Target, histidine phosphotransferase from Phyllobacterium: MEDKLNELRQRFLERCGTNLPLLRAGYSIGEGAAVDEQADFLRLIHSLAGSGGMFGFPAISNAAMELETVLQENGGQTNEDMVKTLLDGLIAAMNDALETRQDVGKS

Starting minibinder: SSSKSASEKKRELRRKIREAYKKISKLYLKILKKIIKENPNISKKELSAVYEIILDEQDEAMSKARKALKKAAKAQ

Modelled complex:
């Protein structure tokens, strides 16, 4: 039981690491990015909200949910400062999770 | 003031969405745990496939809950 759940949790963390560049590009996506890149960004945010909650990363889940909500309000175009703040919070939460869980087999 | 403003309605909606996401993720974790418990010999490949299905279902449930909550708030 716990071994299989831990394997899936580690997969979530690995995907966090590989998706950080897409999140970091999110600061630029709101400045003129293509529609397809915005859609991929939103799908990632939506998935982080669910998977973060599932594997016990409430800081990731809450930050992702709040960012998703702001991006959908009035098309999301009028709250650039709020989007930046929420994206900073999400990236910080993901980095914190990666720092505590990157040691597969070490602790 | 004491009347509900547009800002107060938005804040209340965000809170309801957050609580729905929390309940949905808790539900799908329980489902995942039950599948693992009931299938102790599940292969790594089969577990991965089940996991991806559960993630897709969770994402759909969250989208539906958000949409329903936004519709309910608009009817107020």
């Amino acid at each position: 039981m716990e071994d299989k759940l831990n394997e899936l949790r580690q997969r979530f963390l690995e995907r966090c690491g590989t998706n950080l560049p897409l999140l970091r590009a999110g600061y630029s996506i709101g400045e003129g990015a293509a529609v397809d890149e915005q859609a991929d960004f939103l799908r990632l945010i939506h998935s982080l909200a669910g998977s973060g909650g599932m594997f016990g990363f409430p800081a990731i889940s809450n930050a992702a949910m709040e960012l998703e909500t702001v991006l959908q309000e009035n098309g999301g175009q009028t709250n650039e400062d709020m989007v930046k703040t929420l994206l900073d919070g999400l990236i910080a939460a993901m980095n914190d999770a990666l720092e505590t869980r990157q040691d597969v087999g070490k602790s | 003031s004491s009347s509900k403003s547009a800002s107060e309605k938005k804040r209340e909606l965000r809170r309801k969405i957050r609580e729905a996401y929390k309940k949905i993720s808790k539900l799908y974790l329980k489902i995942l745990k039950k599948i693992i418990k009931e299938n102790p010999n599940i292969s790594k490949k089969e577990l991965s496939a089940v996991y991806e299905i559960i993630l897709d279902e969770q994402d759909e449930a969250m989208s539906k809950a958000r949409k329903a909550l936004k519709k309910a708030a608009k009817a107020q």

Nothing was measured, and all structures and effects on binding were computed.

## Trial 1: positions 29 and 66

The binder substitutions L29→G/R66→I lowered predicted affinity, so the starting design remained the running best. On helix 1, glycine gave up most of the packing of L29 against target M54. On helix 2, isoleucine lost the salt bridge of R66 to target E68 and its hydrogen bond to target T69. The two effects could not be separated.

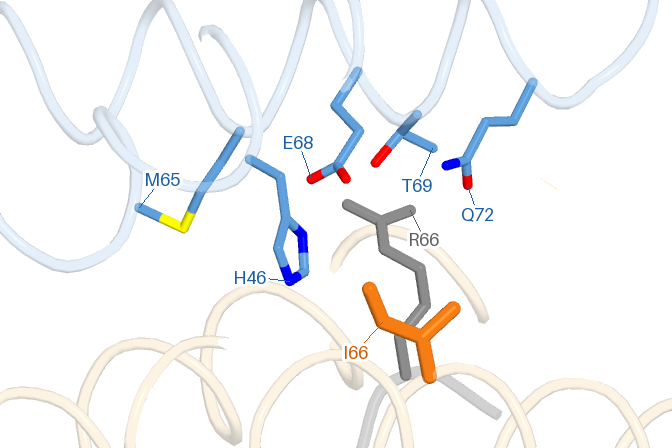
R66→I near target E68, T69 and Q72, with the old side chain gray, the new one orange and target residues blue. Dashes in these pictures mark polar contacts in a single prediction; the text follows the consensus of the predictions, so the two can differ.

## Trial 2: positions 18 and 66

With R18→K/R66→Y, predicted binding was about level with the running best, which was retained. K18 lay against target M65 as the arginine had, while Y66 traded the links to target E68 and T69 for packing on target Q72. The salt bridge therefore appeared dispensable, at least where other packing was gained.

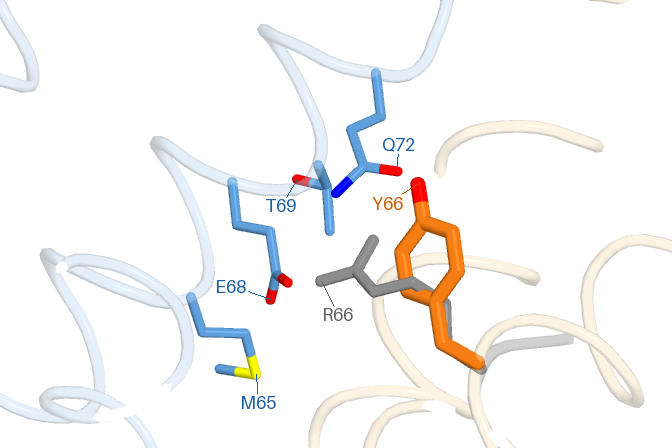
R66→Y beside target E68, T69 and Q72.

## Trial 3: positions 21 and 52

In the case of Y21→R/E52→W, predicted binding suffered severely, and the pair was dropped. Y21 had rested on target A49 and M65 and hydrogen-bonded to target E68, while E52 had formed a salt bridge with target R15. The variant could not be placed reliably on the target, leaving its contacts unknown.

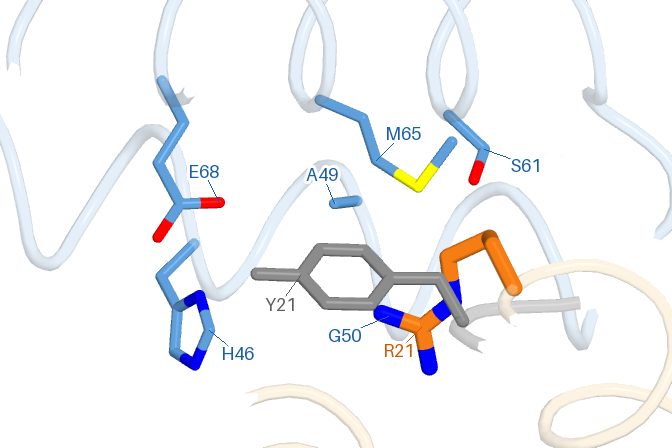
Y21→R with target A49, M65 and E68.

## Trial 4: positions 40 and 63

Next came P40→W/S63→Y, which greatly weakened modelled binding and was discarded. Loop residue P40 had only grazed target K4, whereas S63 had hydrogen-bonded to target H46. No dependable complex emerged. Either aromatic side chain may have been hard to accommodate, or losing proline may have altered the loop.

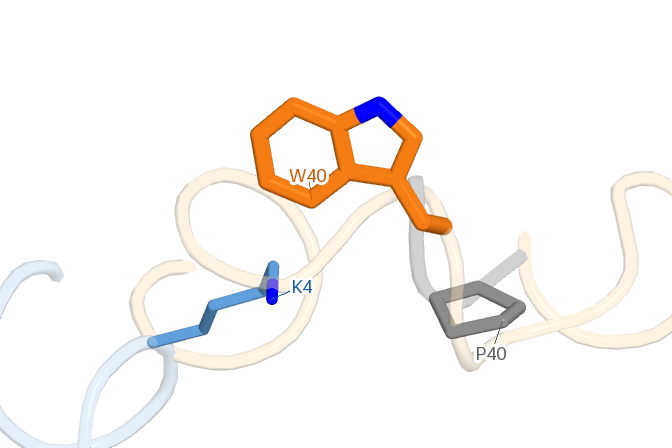
P40→W near target K4, with the variant laid onto the earlier design's pose.

## Trial 5: positions 29 and 33

The predicted affinity conferred by L29→V/K33→M trailed that of the running best, and neither substitution was kept. V29 still met target M54, and M33 still met target M1 and L5, so the contacts did not explain the decline. As in trial 1, a shorter, less helix-favoring residue at position 29 may have contributed.

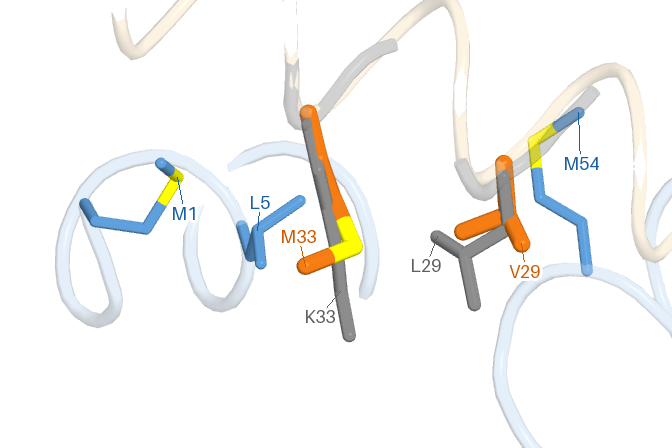
L29→V/K33→M with target M1, L5 and M54.

## Trial 6: positions 25 and 42

The S25→L/I42→N variant was predicted to bind far worse and was set aside. S25 had sat against target G53, and loop residue I42 against target K4. Without a trustworthy bound structure, the cause remained open: branched leucine may have fitted poorly, or polar asparagine may have unsettled the loop.

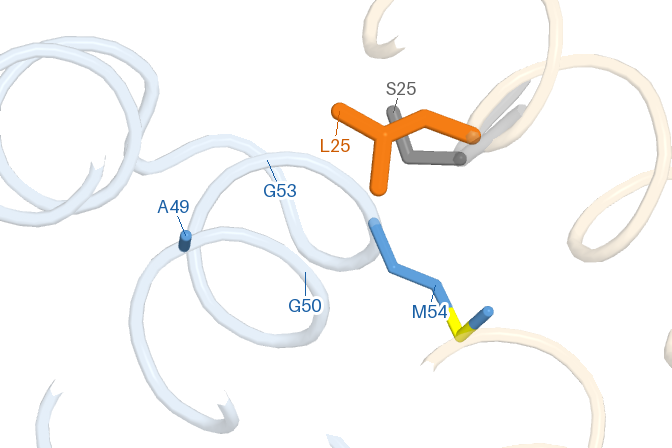
S25→L with target G50, G53 and M54.

## Trial 7: positions 47 and 62

L47→E/M62→T roughly maintained predicted affinity and was not carried forward. E47 replaced packing on target K4 and L8 with a salt bridge to that lysine, but approached the like charge of target E7. T62 hydrogen-bonded to target H46 in place of packing on target H46 and G50. Polar gains may have offset the repulsion and lost packing.

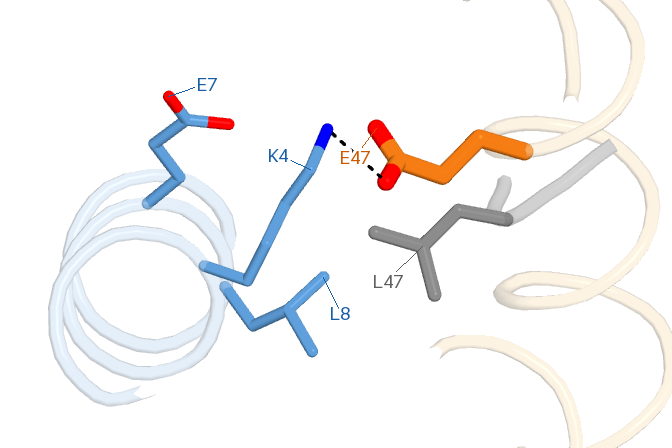
L47→E among target K4, E7 and L8.

## Trial 8: positions 14 and 25

With R14→H/S25→M, the design was expected to bind about as well as the running best, which stood. H14 kept contact with target T69 and added target E73. M25 reached target G50 and M65 as well as G53, while binder Y21 lost its packing on target A49. Position 25 thus seemed able to accept a long, flexible side chain.

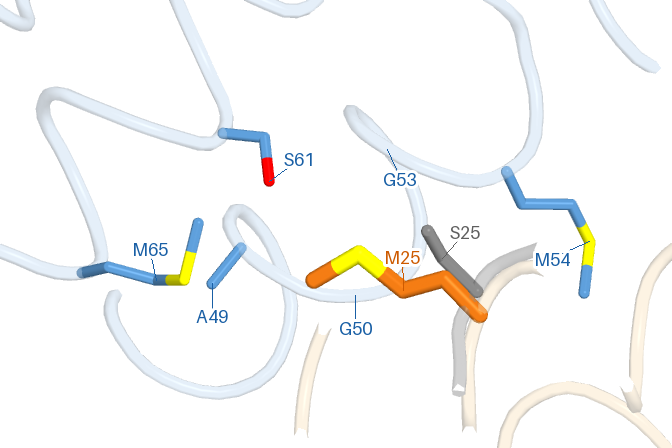
S25→M with target G50, G53 and M65.

## Trial 9: positions 21 and 58

Under Y21→R/Q58→S, computed binding fell sharply, and the pair was rejected. R21 still lay on target A49 and M65 but lacked the hydrogen bond to target E68. S58 lost the glutamine's packing and backbone hydrogen bond at target G50, and binder M62 also left that glycine. Both variants containing R21 had fared very poorly, although neither isolated it.

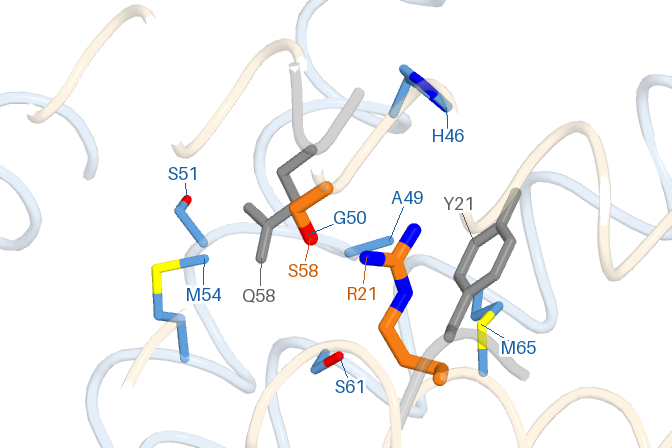
Y21→R/Q58→S with target A49, G50, M54 and M65.

## Trial 10: positions 21 and 59

The next pair, Y21→N/D59→Q, hurt predicted binding and was not adopted. N21 stayed on target M65 and hydrogen-bonded to target S61, but lost target A49 and E68. Q59 hydrogen-bonded to target H46 while giving up packing on target S47. The new polar contacts may have been a poor exchange for the aromatic ring.

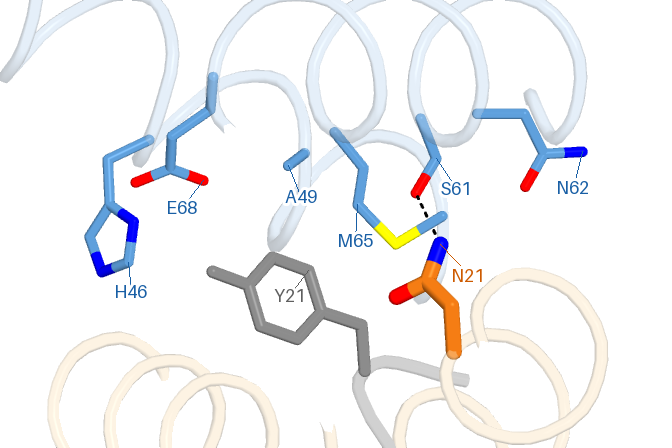
Y21→N with target A49, S61, M65 and E68.

## Trial 11: positions 55 and 66

The affinity computed for L55→A/R66→K approximately equalled that of the running best, which stayed in place. Alanine removed only glancing contacts with target R15, S51 and M54. K66 preserved the salt bridge to target E68 and hydrogen-bonded to target Q72 instead of T69, consistent with a conservative exchange.

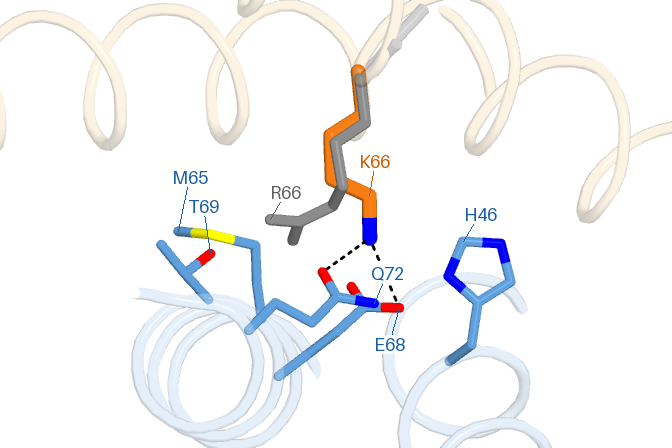
R66→K beside target E68, T69 and Q72.

## Trial 12: positions 59 and 62

For the D59→I/M62→D variant, modelled binding was much worse, and both substitutions were dropped. D59 had contacted target H46 and S47, and M62 had covered target H46 and G50. No reliable binding mode was found. Placing a carboxylate where methionine had packed could be costly, but the loss of D59 may also have mattered.

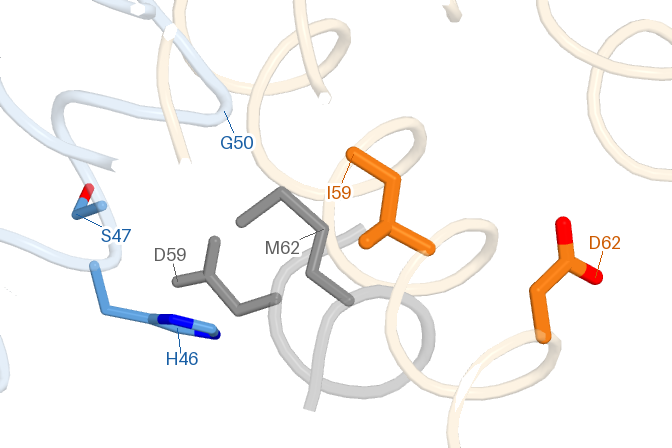
D59→I/M62→D with target H46, S47 and G50, with the variant laid onto the earlier design's pose.

## Trial 13: positions 14 and 21

R14→E/Y21→A greatly reduced predicted affinity and was discarded. Unlike R14, which had leaned on target T69, E14 found no lasting contact. A21 retained target M65 but lost target A49 and E68. Binder D59, M62 and R66 also shed contacts, suggesting that the changes on helix 1 disturbed the seating of helix 2.

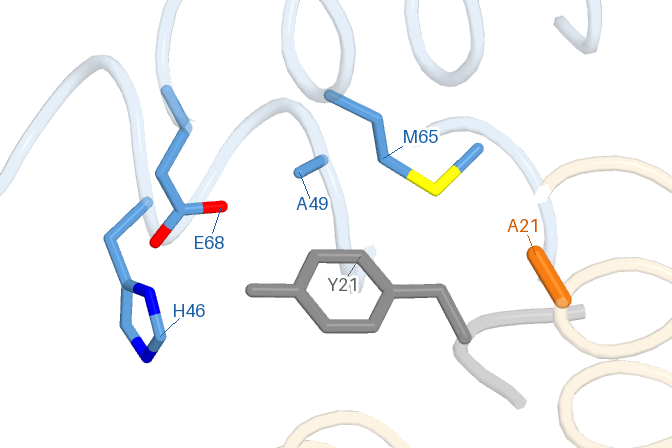
Y21→A with target A49, M65 and E68.

## Trial 14: positions 10 and 70

With K10→R/K70→V, the design ranked alongside the running best in predicted binding and did not replace it. Position 10 only brushed target E73 before and after, and V70 lost a marginal contact with target Q72. Both sites appeared peripheral.

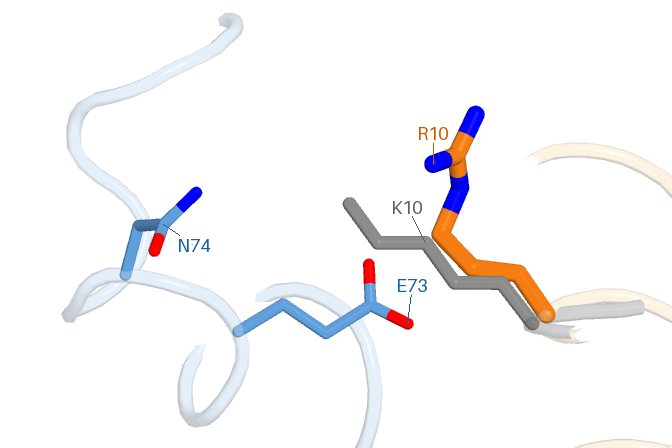
K10→R near target E73 and N74.

## Trial 15: positions 17 and 28

As for I17→L/Y28→L, computed binding was essentially unaffected, and the pair was not kept. L17 only skimmed target M65 and T69, where I17 had packed on that methionine. Position 28 remained in slight contact with target M54. Neither original side chain seemed essential here.

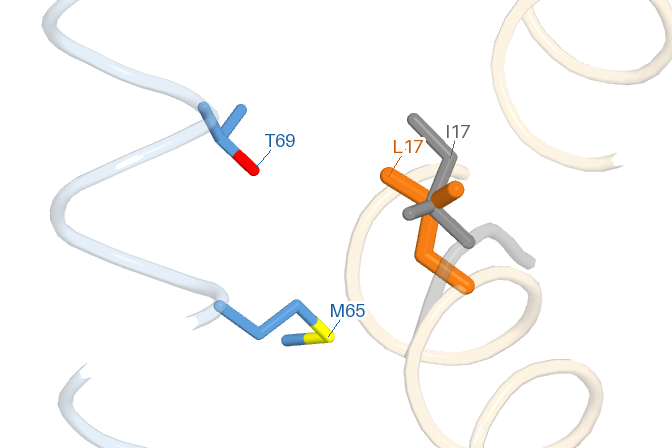
I17→L near target M65 and T69.

## Trial 16: positions 25 and 29

Next was S25→A/L29→M, which improved predicted binding and became the running best. A25 packed on target M54 in addition to G53, and M29 extended from target M54 to F55. Binder I54 and Q58 also closed onto target M54, and binder M62 onto target A49. A small nonpolar residue and a long, flexible one plausibly fitted this hydrophobic patch more snugly, although neither could be credited alone.

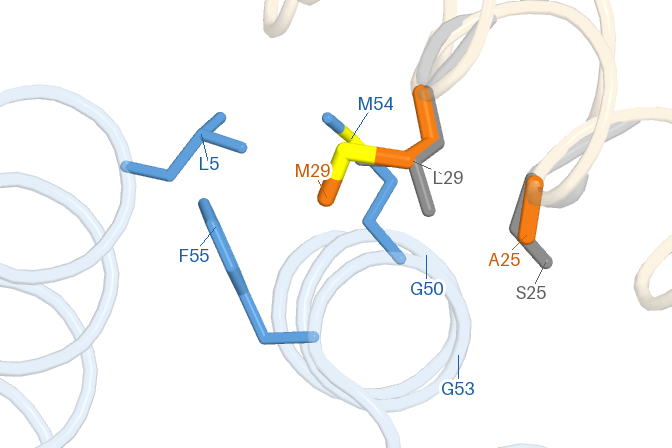
S25→A/L29→M with target G53, M54 and F55.

## Trial 17: positions 18 and 51

The predicted affinity conferred by R18→K/Y51→E exceeded that of the running best, and the pair was carried forward with A25 and M29. K18 stayed on target M65 but lost a salt bridge that R18 had made to target E66 in the preceding design. E51 kept the tyrosine's packing on target L8 and F55 and formed salt bridges with target R11 and R15. Charge complementarity was the likelier explanation, since R18→K had appeared in the neutral trial 2, but E51 was never tested alone.

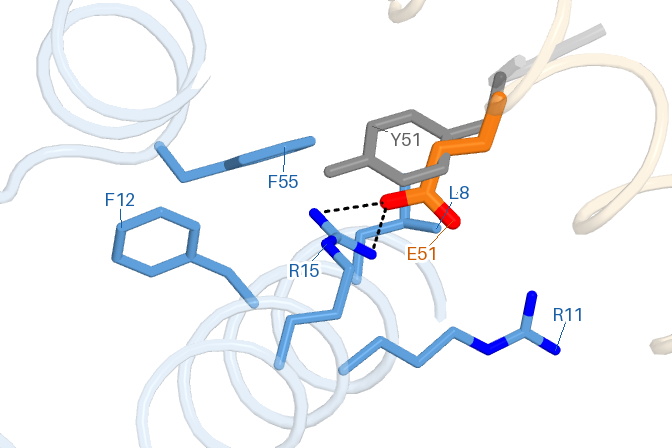
Y51→E among target L8, R11, R15 and F55.

## Trial 18: positions 47 and 59

The L47→V/D59→V variant was expected to bind far worse than the running best and was rejected. V47 kept target L8 but lost target K4. V59 retained the backbone hydrogen bond and packing at target H46 and added target S47. These modest changes did not account for so large a drop, though valine's low helix propensity may have played a part.

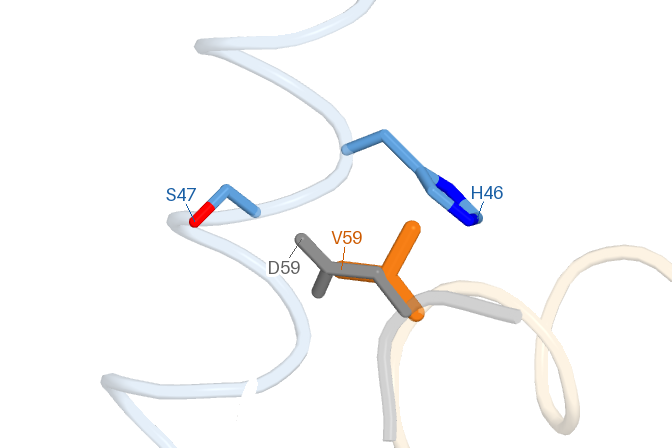
D59→V beside target H46 and S47.

## Final design and target preferences

The best design overall came from trial 17 and carried R18→K/S25→A/L29→M/Y51→E. It was predicted to bind better than the start, with a confidently modelled interface.

Final sequence: SSSKSASEKKRELRRKIKEAYKKIAKLYMKILKKIIKENPNISKKELSAVEEIILDEQDEAMSKARKALKKAAKAQ

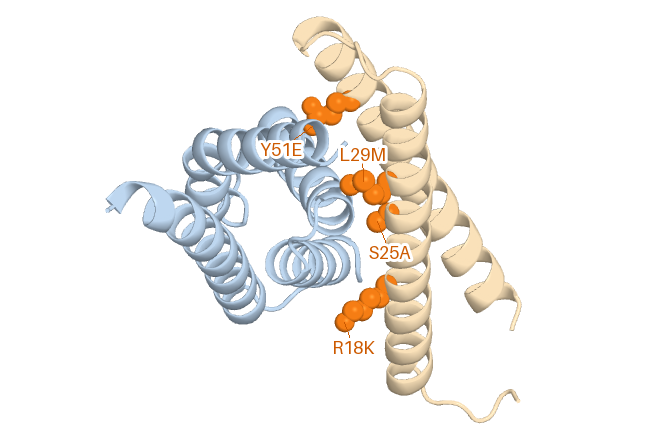
The final complex, with the target pale blue, the binder pale orange and side chains that differ from the start as orange spheres.

Because substitutions came in pairs, preferences at single positions remained inferences. The predictions favored nonpolar packing around target G53, M54 and F55, supplied by a small binder A25 and a flexible M29, supported by L32 and I54. They also favored an acidic residue at binder position 51, facing target R11 and R15. An aromatic Y21 spanning target A49, M65 and E68 appeared worth preserving, as did binder Q58, D59, M62 and S63 around target H46 and G50, although threonine was tolerated at 62.

Binder positions 10, 17, 18, 28, 55 and 70 accepted the substitutions tried, and position 66 accepted lysine or tyrosine. The predictions disfavored every pair that replaced Y21 or D59 or shortened residue 29, and both pairs that altered the binder's loop at P40 or I42.